Researcher: The target is a toxin-antitoxin system YwqK family antitoxin from an Ignavibacteria bacterium.

Target sequence: MNDQLHRENGPAVELTDGHKKWYLNGKLHRGDGPAVEYVNGSKHWYLNGIRHREDGPAIEYGNGDRLWYLNGELHREDGPAKERANGNKYWYLNGNEIEYDPATWDHRVQESHVENIMND

Starting minibinder: MSEFEKKLAAALEYLIKNGLLTPNGRSIAKQIIRYIKGKSADNPPYEEDVAEFLEEQGEIVARVIAALQ

Computed backbone of the complex, before any changes:
């Protein structure tokens, strides 16, 4: 996905219960914010129907939990991809939960980049 | 694991292997599998996410469970 695809946003659809959703071509989509805003404060980012956000968590739950997704998979390189409001943290790369070890984390991130290159 | 959990994990693994889930569904399915197998006992998938997954793709999951006798 590139920045030009992110510029195409459909109008907001406000549901009778106060939830707001954004669609483009029949799929949840919003390039400049969450594509779903619940009245309880939960916010979900989607591009073309797929959970995705590059500059922060793609899901912010109303209870304060936060999840990072890229292209539909839990993923975050500079921290945990799941942060619970109670302080529990879980690390993911390309949808795979990794047992976090600060001594090996950068190597695991580098491994995930090599795997992506080999899949070109 | 219970007998249902074994069948569910096998069905989700089959669907992932054969590319039969949406990207969002695949992510939730992977989380469910790890939780069922006890690999992330303190990290359950969110009920909201599981419910959304089953609403979207639950029928195909049920069909594969029935087929994997």
């Amino acid at each position: 996905m590139n920045d030009q695809l992110h510029r195409e946003n459909g109008p907001a659809v406000e549901l009778t219960d106060g939830h707001k959703k954004w669609y483009l071509n029949g799929k949840l989509h919003r390039g400049d914010g969450p594509a779903v805003e619940y009245v309880n404060g939960s916010k979900h980012w989607y591009l073309n129907g797929i959970r995705h956000r590059e500059d922060g968590p793609a899901i912010e739950y109303g209870n304060g939990d936060r999840l990072w997704y890229l292209n539909g998979e839990l993923h975050r390189e500079d921290g945990p991809a799941k942060e619970r409001a109670n302080g529990n943290k879980y690390w993911y790369l390309n949808g795979n939960e990794i047992e976090y070890d600060p001594a090996t984390w950068d190597h695991r991130v580098q491994e995930s980049h090599v795997e992506n290159i080999m899949n070109d | 694991m219970s007998e249902f959990e074994k069948k569910l994990a096998a069905a989700l693994e089959y669907l992932i292997k054969n590319g039969l889930l949406t990207p969002n569904g695949r992510s939730i399915a992977k989380q469910i599998i790890r939780y069922i197998k006890g690999k992330s006992a303190d990290n359950p998938p969110y009920e909201e996410d599981v419910a959304e997954f089953l609403e979207e793709q639950g029928e195909i999951v049920a069909r594969v469970i029935a087929a994997l006798q």

Modeller: The structures and binding outcomes here are all computed predictions rather than measurements.

Researcher: With Q31L, does the binder become less sticky toward the target?

Modeller: Yes, it is predicted to be less sticky. Gln31, in the binder's second helix, hydrogen-bonds to target Tyr69 and rests against Leu74. Leucine keeps the nonpolar contact but cannot form the hydrogen bond, which may explain the loss. The starting design remains the current lead.

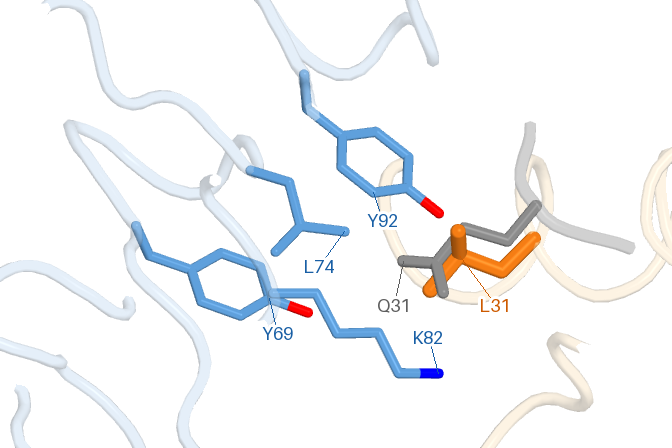
Q31L beside target Tyr69, Leu74, Lys82 and Tyr92, with the old side chain gray, the new one orange and target residues blue. Here and below, any dashes link polar atoms that lie close in one sampled model; only those that persist from model to model count as bonds in the text.

Researcher: After D49L, does binding go down?

Modeller: Yes, predicted binding goes down. Asp49, in the binder's third helix, forms a salt bridge with target Arg51 and a hydrogen bond with Tyr61. Leucine can make neither and finds no lasting partner. The binder also shifts, rearranging its loop contacts, and the mutation is dropped.

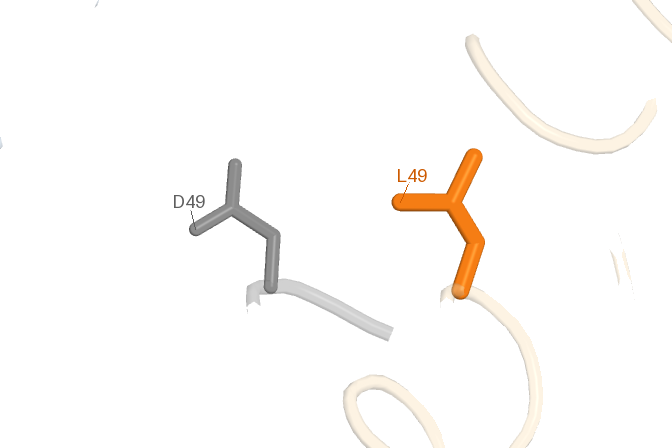
D49L, with the old binder laid onto the new pose and no target residue close enough to draw.

Researcher: True or false: compared with the current lead, P23A+Q31E+D42T changes binding very little.

Modeller: False; predicted binding improves. Binder Glu31 gives up the hydrogen bond to target Tyr69 but keeps touching Leu74, gains a salt bridge with Lys82, and both leans on and hydrogen-bonds to Tyr92. In the same helix, Ala23 touches target Ile50 as proline does. In the binder's loop, Thr42 keeps the backbone hydrogen bond to target Tyr90 but loses the packing there. Pairing an acid with the target's lysine is a plausible source of the gain, though the mutations arrive together and none can take the credit. This mutant becomes the current lead.

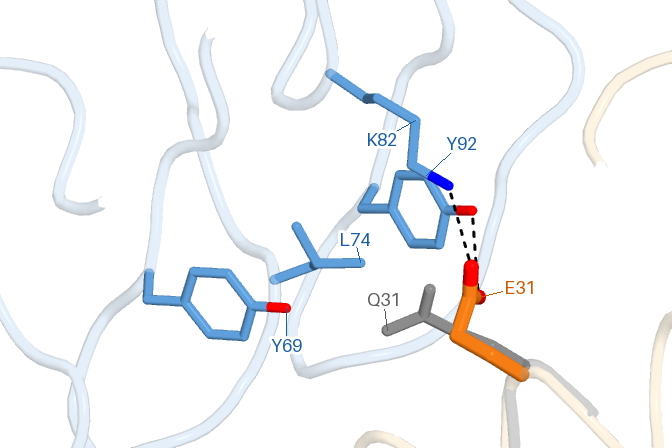
Q31E with target Tyr69, Leu74, Lys82 and Tyr92.

Researcher: Does I16S+R34F+N43M compromise recognition of the target?

Modeller: Yes, modelled recognition is severely compromised. In the binder's loop, Asn43 hydrogen-bonds to target Lys82, Arg84, Tyr92 and Glu97, whereas methionine only lies against Lys82 and Arg84. Phenylalanine removes the salt bridge from second-helix Arg34 to target Glu97, while first-helix Ile16 has hardly any contact to lose. The binder shifts, and its Asn24 lets go of the target backbone. The lost polar contacts probably matter, but the blame cannot be divided.

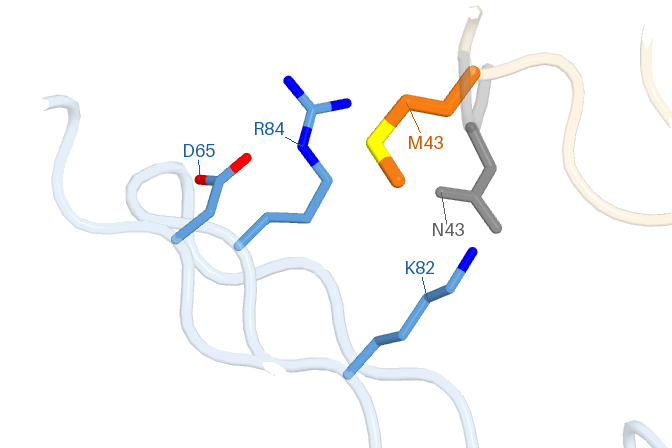
N43M with target Asp65, Lys82 and Arg84, the old binder laid onto the new pose.

Researcher: If E31A were made, would binding suffer?

Modeller: Yes, it would be expected to suffer greatly. Alanine is too short to reach target Leu74, Lys82 or Tyr92, so the packing, salt bridge and hydrogen bond all disappear. This single mutation supports an important role for Glu31, which stays in the current lead.

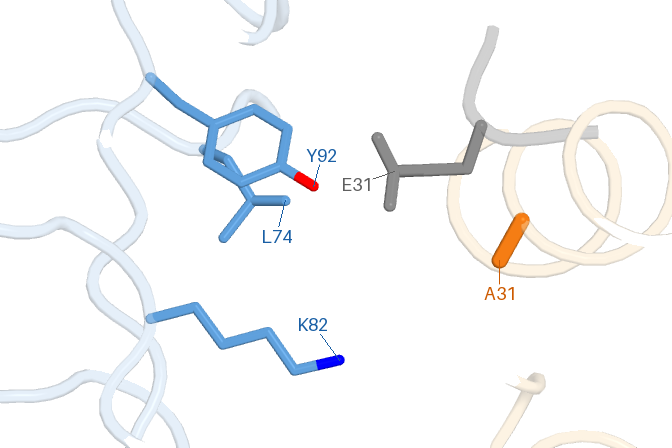
E31A with target Leu74, Lys82 and Tyr92.

Researcher: Does D49E make the binder less sticky?

Modeller: No, it is predicted to become stickier. In the current lead, Asp49 pairs only with target Arg51. Glutamate trades that salt bridge for hydrogen bonds to Tyr61 and Tyr69 on the target's strands. It carries the same charge on a side chain one carbon longer, so the added reach probably helps. D49E is carried forward.

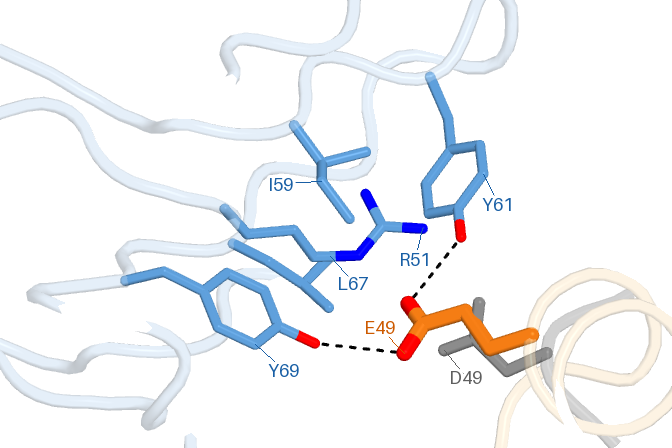
D49E with target Arg51, Ile59, Tyr61, Leu67 and Tyr69.

Researcher: Does binding go down after E31V?

Modeller: Yes, computed binding goes down. Valine only grazes target Leu74, Lys82 and Tyr92, and cannot replace glutamate's salt bridge or hydrogen bond. Binder Ala23 also loses target Ile50. As with leucine and alanine, a nonpolar side chain seems a poor match for this partly polar patch.

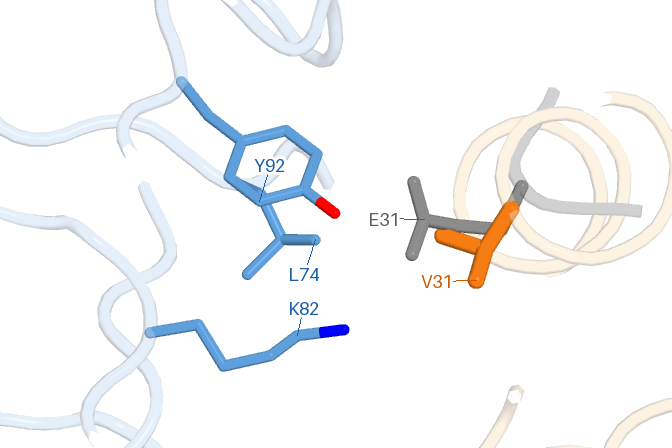
E31V with target Leu74, Lys82 and Tyr92.

Researcher: True or false: N24T makes very little difference to binding.

Modeller: False; predicted binding deteriorates sharply. Asn24, in the binder's second helix, hydrogen-bonds to the backbone of Gly49 and Arg51 in a target loop. Threonine merely brushes that arginine, and binder Glu52 loses its salt bridge to it. Being polar is apparently not enough: the backbone seems to need the reach and geometry of asparagine's amide.

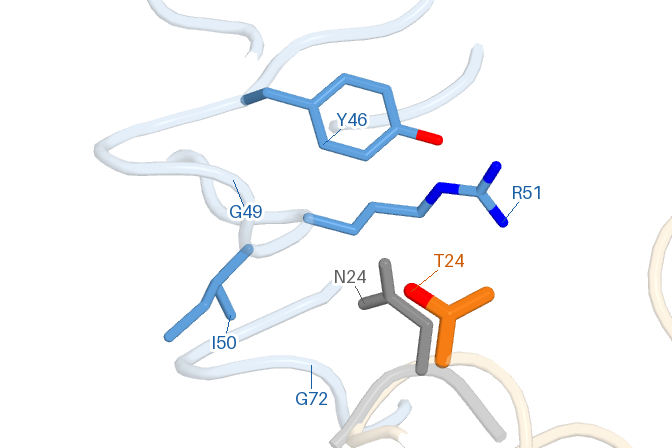
N24T with target Tyr46, Gly49, Ile50, Arg51 and Gly72.

Researcher: Is recognition compromised by I16L+E31N+E52N?

Modeller: Yes, badly, according to the prediction. Binder Asn31, shorter than glutamate and uncharged, scarcely reaches target Lys82. In the third helix, Asn52 gives up the salt bridge to target Arg51, while binder position 16 has no steady contact either way. Binder Asn24 also loses its hold on the target backbone. Removing the acids is a likely cause, although their effects are not separated here.

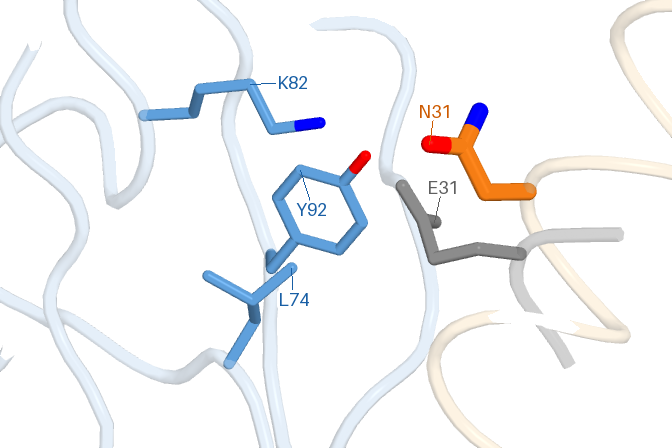
E31N with target Leu74, Lys82 and Tyr92.

Researcher: Would binding suffer with S27T?

Modeller: Yes, predicted binding would suffer heavily. Ser27, in the binder's second helix, hydrogen-bonds to the backbone of target Gly72. Threonine keeps that bond and adds packing against target Tyr69 and Leu74, so the local contacts do not explain the drop. Elsewhere, binder Ala23 parts from target Ile50, and binder Lys30 from target Gly95. The extra methyl group may nudge the helix out of place.

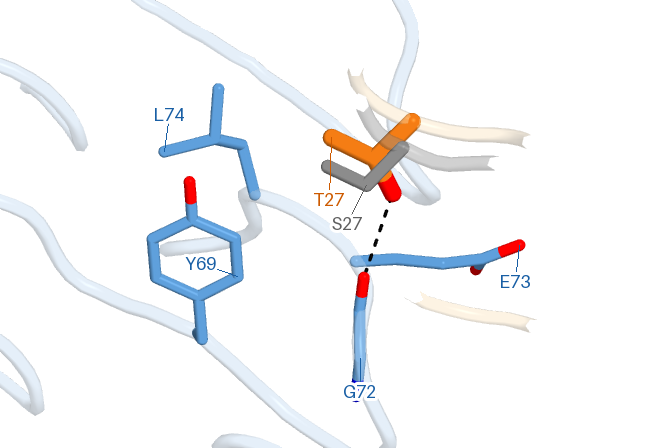
S27T with target Tyr69, Gly72, Glu73 and Leu74.

Researcher: With S27L+P44L+E49R, is the binder less sticky?

Modeller: Yes, far less sticky in the prediction, which finds no reliable way to seat it. In the current lead, Ser27 hydrogen-bonds to target Gly72, the backbone of loop residue Pro44 to target Arg84, and Glu49 to target Tyr61 and Tyr69. Leucine may crowd binder position 27, and the new arginine may repel target Arg51, but without a trustworthy structure these remain guesses.

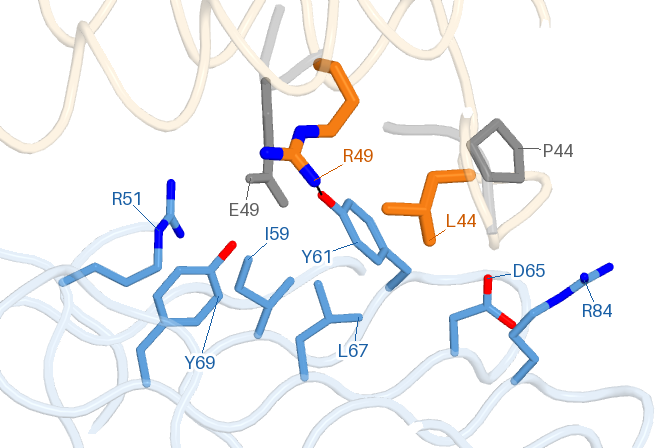
E49R and P44L with target Arg51, Ile59, Tyr61, Asp65, Leu67, Tyr69 and Arg84.

Researcher: After K30R, does binding fall?

Modeller: Yes, modelled binding falls. Lys30, in the binder's second helix, forms a salt bridge with target Glu73, lies against Gly95, and hydrogen-bonds to Asn96 and the backbone of Asn94. Arginine retains only the salt bridge. Its broad, flat tip presumably fits this target loop less well than lysine's compact amino group.

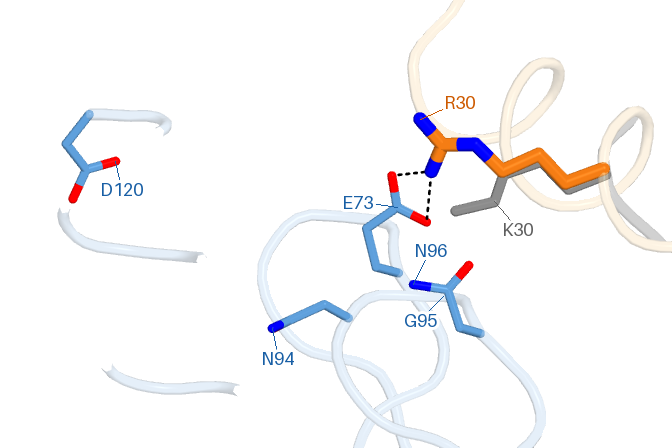
K30R with target Glu73, Asn94, Gly95, Asn96 and Asp120.

Researcher: True or false: N24H+R26I+S27A leaves binding nearly unchanged.

Modeller: False; computed binding deteriorates greatly, and no dependable bound arrangement emerges. The mutant replaces second-helix side chains that hold the target's loops: Asn24 on the backbone of target Gly49 and Arg51, Arg26 paired with target Glu73, and Ser27 on the backbone of target Gly72. Losing them together plausibly unseats the helix, though each one's share is unknown.

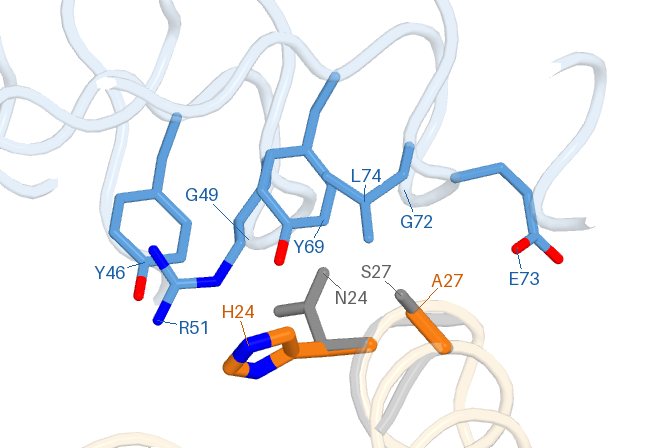
N24H and S27A laid onto the earlier design's pose, with target Tyr46, Gly49, Arg51, Tyr69, Gly72, Glu73 and Leu74.

Researcher: Does Y46W compromise recognition?

Modeller: Yes, predicted recognition is compromised. Tyr46, in the binder's loop, lies across target Tyr61, Asp65, Leu67, Lys82 and Arg84, hydrogen-bonding to Asp65 and Arg84. Tryptophan still packs broadly but makes neither bond, and binder Asn24 loses its bonds to the target backbone. These strands seem to prefer a ring with a hydroxyl to a larger ring.

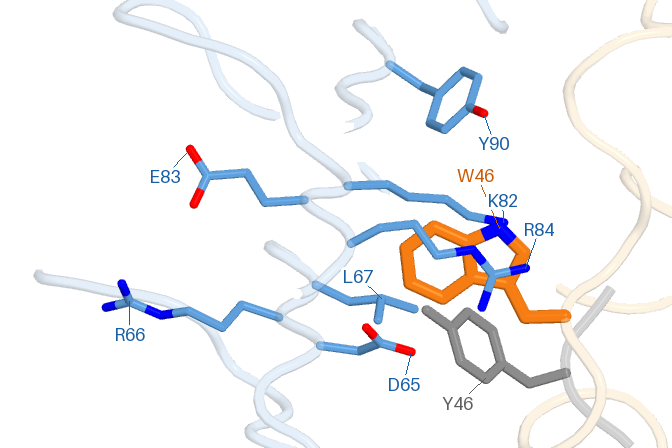
Y46W with target Asp65, Arg66, Leu67, Lys82, Glu83, Arg84 and Tyr90.

Researcher: If S40D were made, would binding suffer?

Modeller: No, it would actually be expected to improve. Ser40, in the binder's loop, hydrogen-bonds to target Glu97. Aspartate instead nestles against target Tyr90 and Glu97, bringing negative charges together. That is normally unfavorable, so the contacts do not fully explain the gain, though the new packing may outweigh the repulsion. S40D joins the current lead.

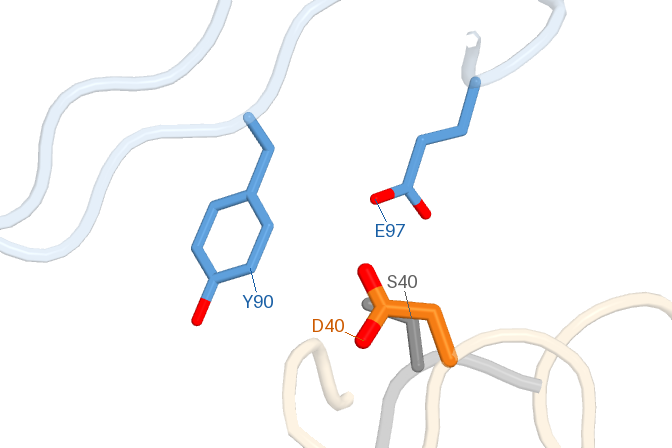
S40D with target Tyr90 and Glu97.

Researcher: Does binding go down with L20E?

Modeller: No, predicted binding stays about level. Position 20 lies in a binder loop, where neither leucine nor glutamate keeps in contact with the target, so the new charge presumably has little to act on. The current lead keeps Leu20.

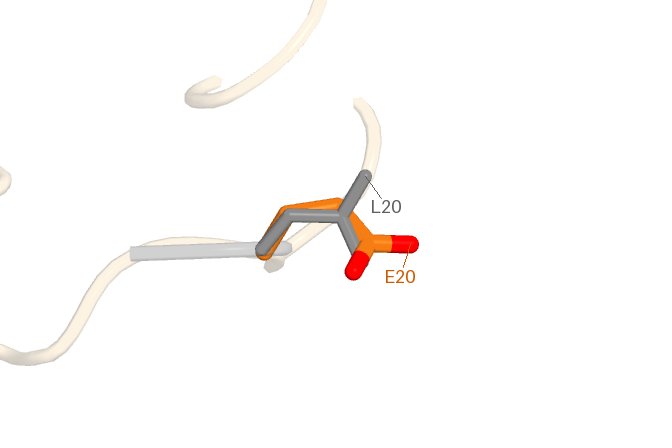
L20E, with no target residue close enough to draw.

Researcher: And after E49D, does binding drop?

Modeller: Yes, modelled binding drops steeply. In the current lead, Glu49 now forms a salt bridge with target Arg51 and a hydrogen bond with Tyr61. Aspartate does the same, so these contacts do not explain the difference. Farther off, binder Asp40 no longer rests on target Glu97, nor binder Asn43 on target Lys82. Glutamate's length may let it reach its partners while the rest of the binder sits well, which also fits the earlier D49E result. Glu49 stays.

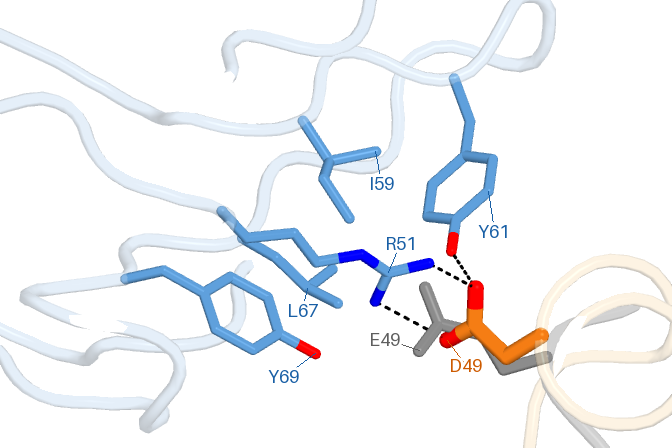
E49D with target Arg51, Ile59, Tyr61, Leu67 and Tyr69.

Researcher: True or false: E56D changes binding very little.

Modeller: True, as predicted binding is about the same. Neither acid at this third-helix position steadily engages the target, which probably explains why shortening it matters so much less than at binder position 49. The current lead is unchanged.

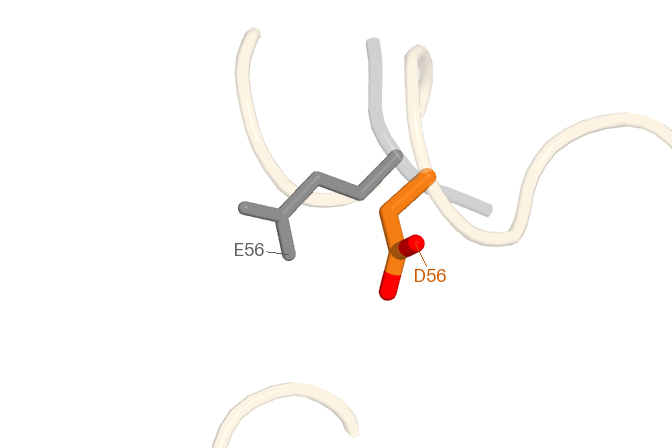
E56D, with no target residue near enough to show.

Researcher: Does I60L compromise recognition?

Modeller: No, computed recognition is essentially unaffected. This swaps similar nonpolar side chains in the binder's third helix, and neither has a lasting contact with the target. Ile60 is retained.

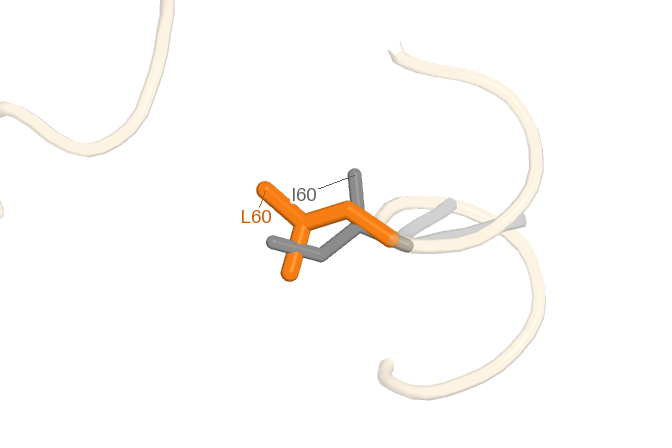
I60L, with no target residue close enough to draw.

Researcher: Which design is best overall?

Modeller: The one carrying P23A+Q31E+S40D+D42T+D49E. It is predicted to bind far better than the starting design, with a confidently modelled interface.

Its sequence: MSEFEKKLAAALEYLIKNGLLTANGRSIAKEIIRYIKGKDATNPPYEEEVAEFLEEQGEIVARVIAALQ

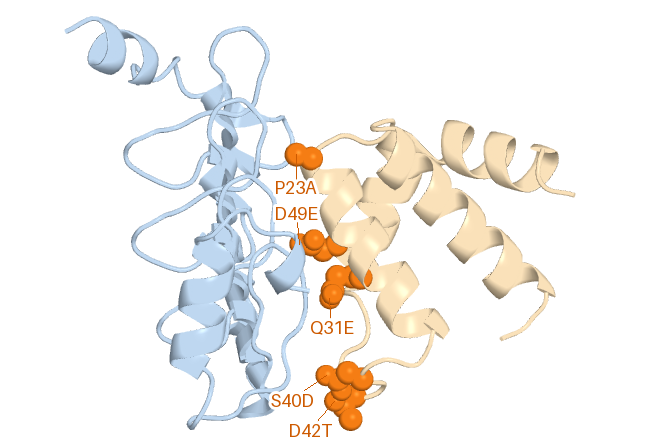
The whole final complex, with the target pale blue, the binder pale orange and the side chains that differ from the start as orange spheres.

Researcher: What does this target want from a binder?

Modeller: The predictions favor polar side chains of closely matched length and shape. On the binder's second helix, they favor Asn24 and a small Ser27 for the target's loop backbones, Lys30 for target Glu73 and the loop around Asn94, and Glu31 for target Lys82 and Tyr92. In the binder's loop, they favor Tyr46, which combines packing with hydrogen bonds to target Asp65 and Arg84, and Asp40 against target Tyr90. On the third helix, they favor the longer acid, Glu49, facing target Arg51 and Tyr61.

Binder Arg26, Arg34 and Glu52 add salt bridges, and Asn43 a hydrogen-bond network, though none is tested alone. The mutations at binder positions 20, 56 and 60, which lack steady target contacts, make little predicted difference.

The predictions argue against nonpolar replacements at binder positions 31 and 49, and against extra bulk at 27 and 46. They also discourage treating similar residues as interchangeable at this interface: N24T, S27T, K30R and E49D all preserve polarity or charge, yet each weakens predicted binding.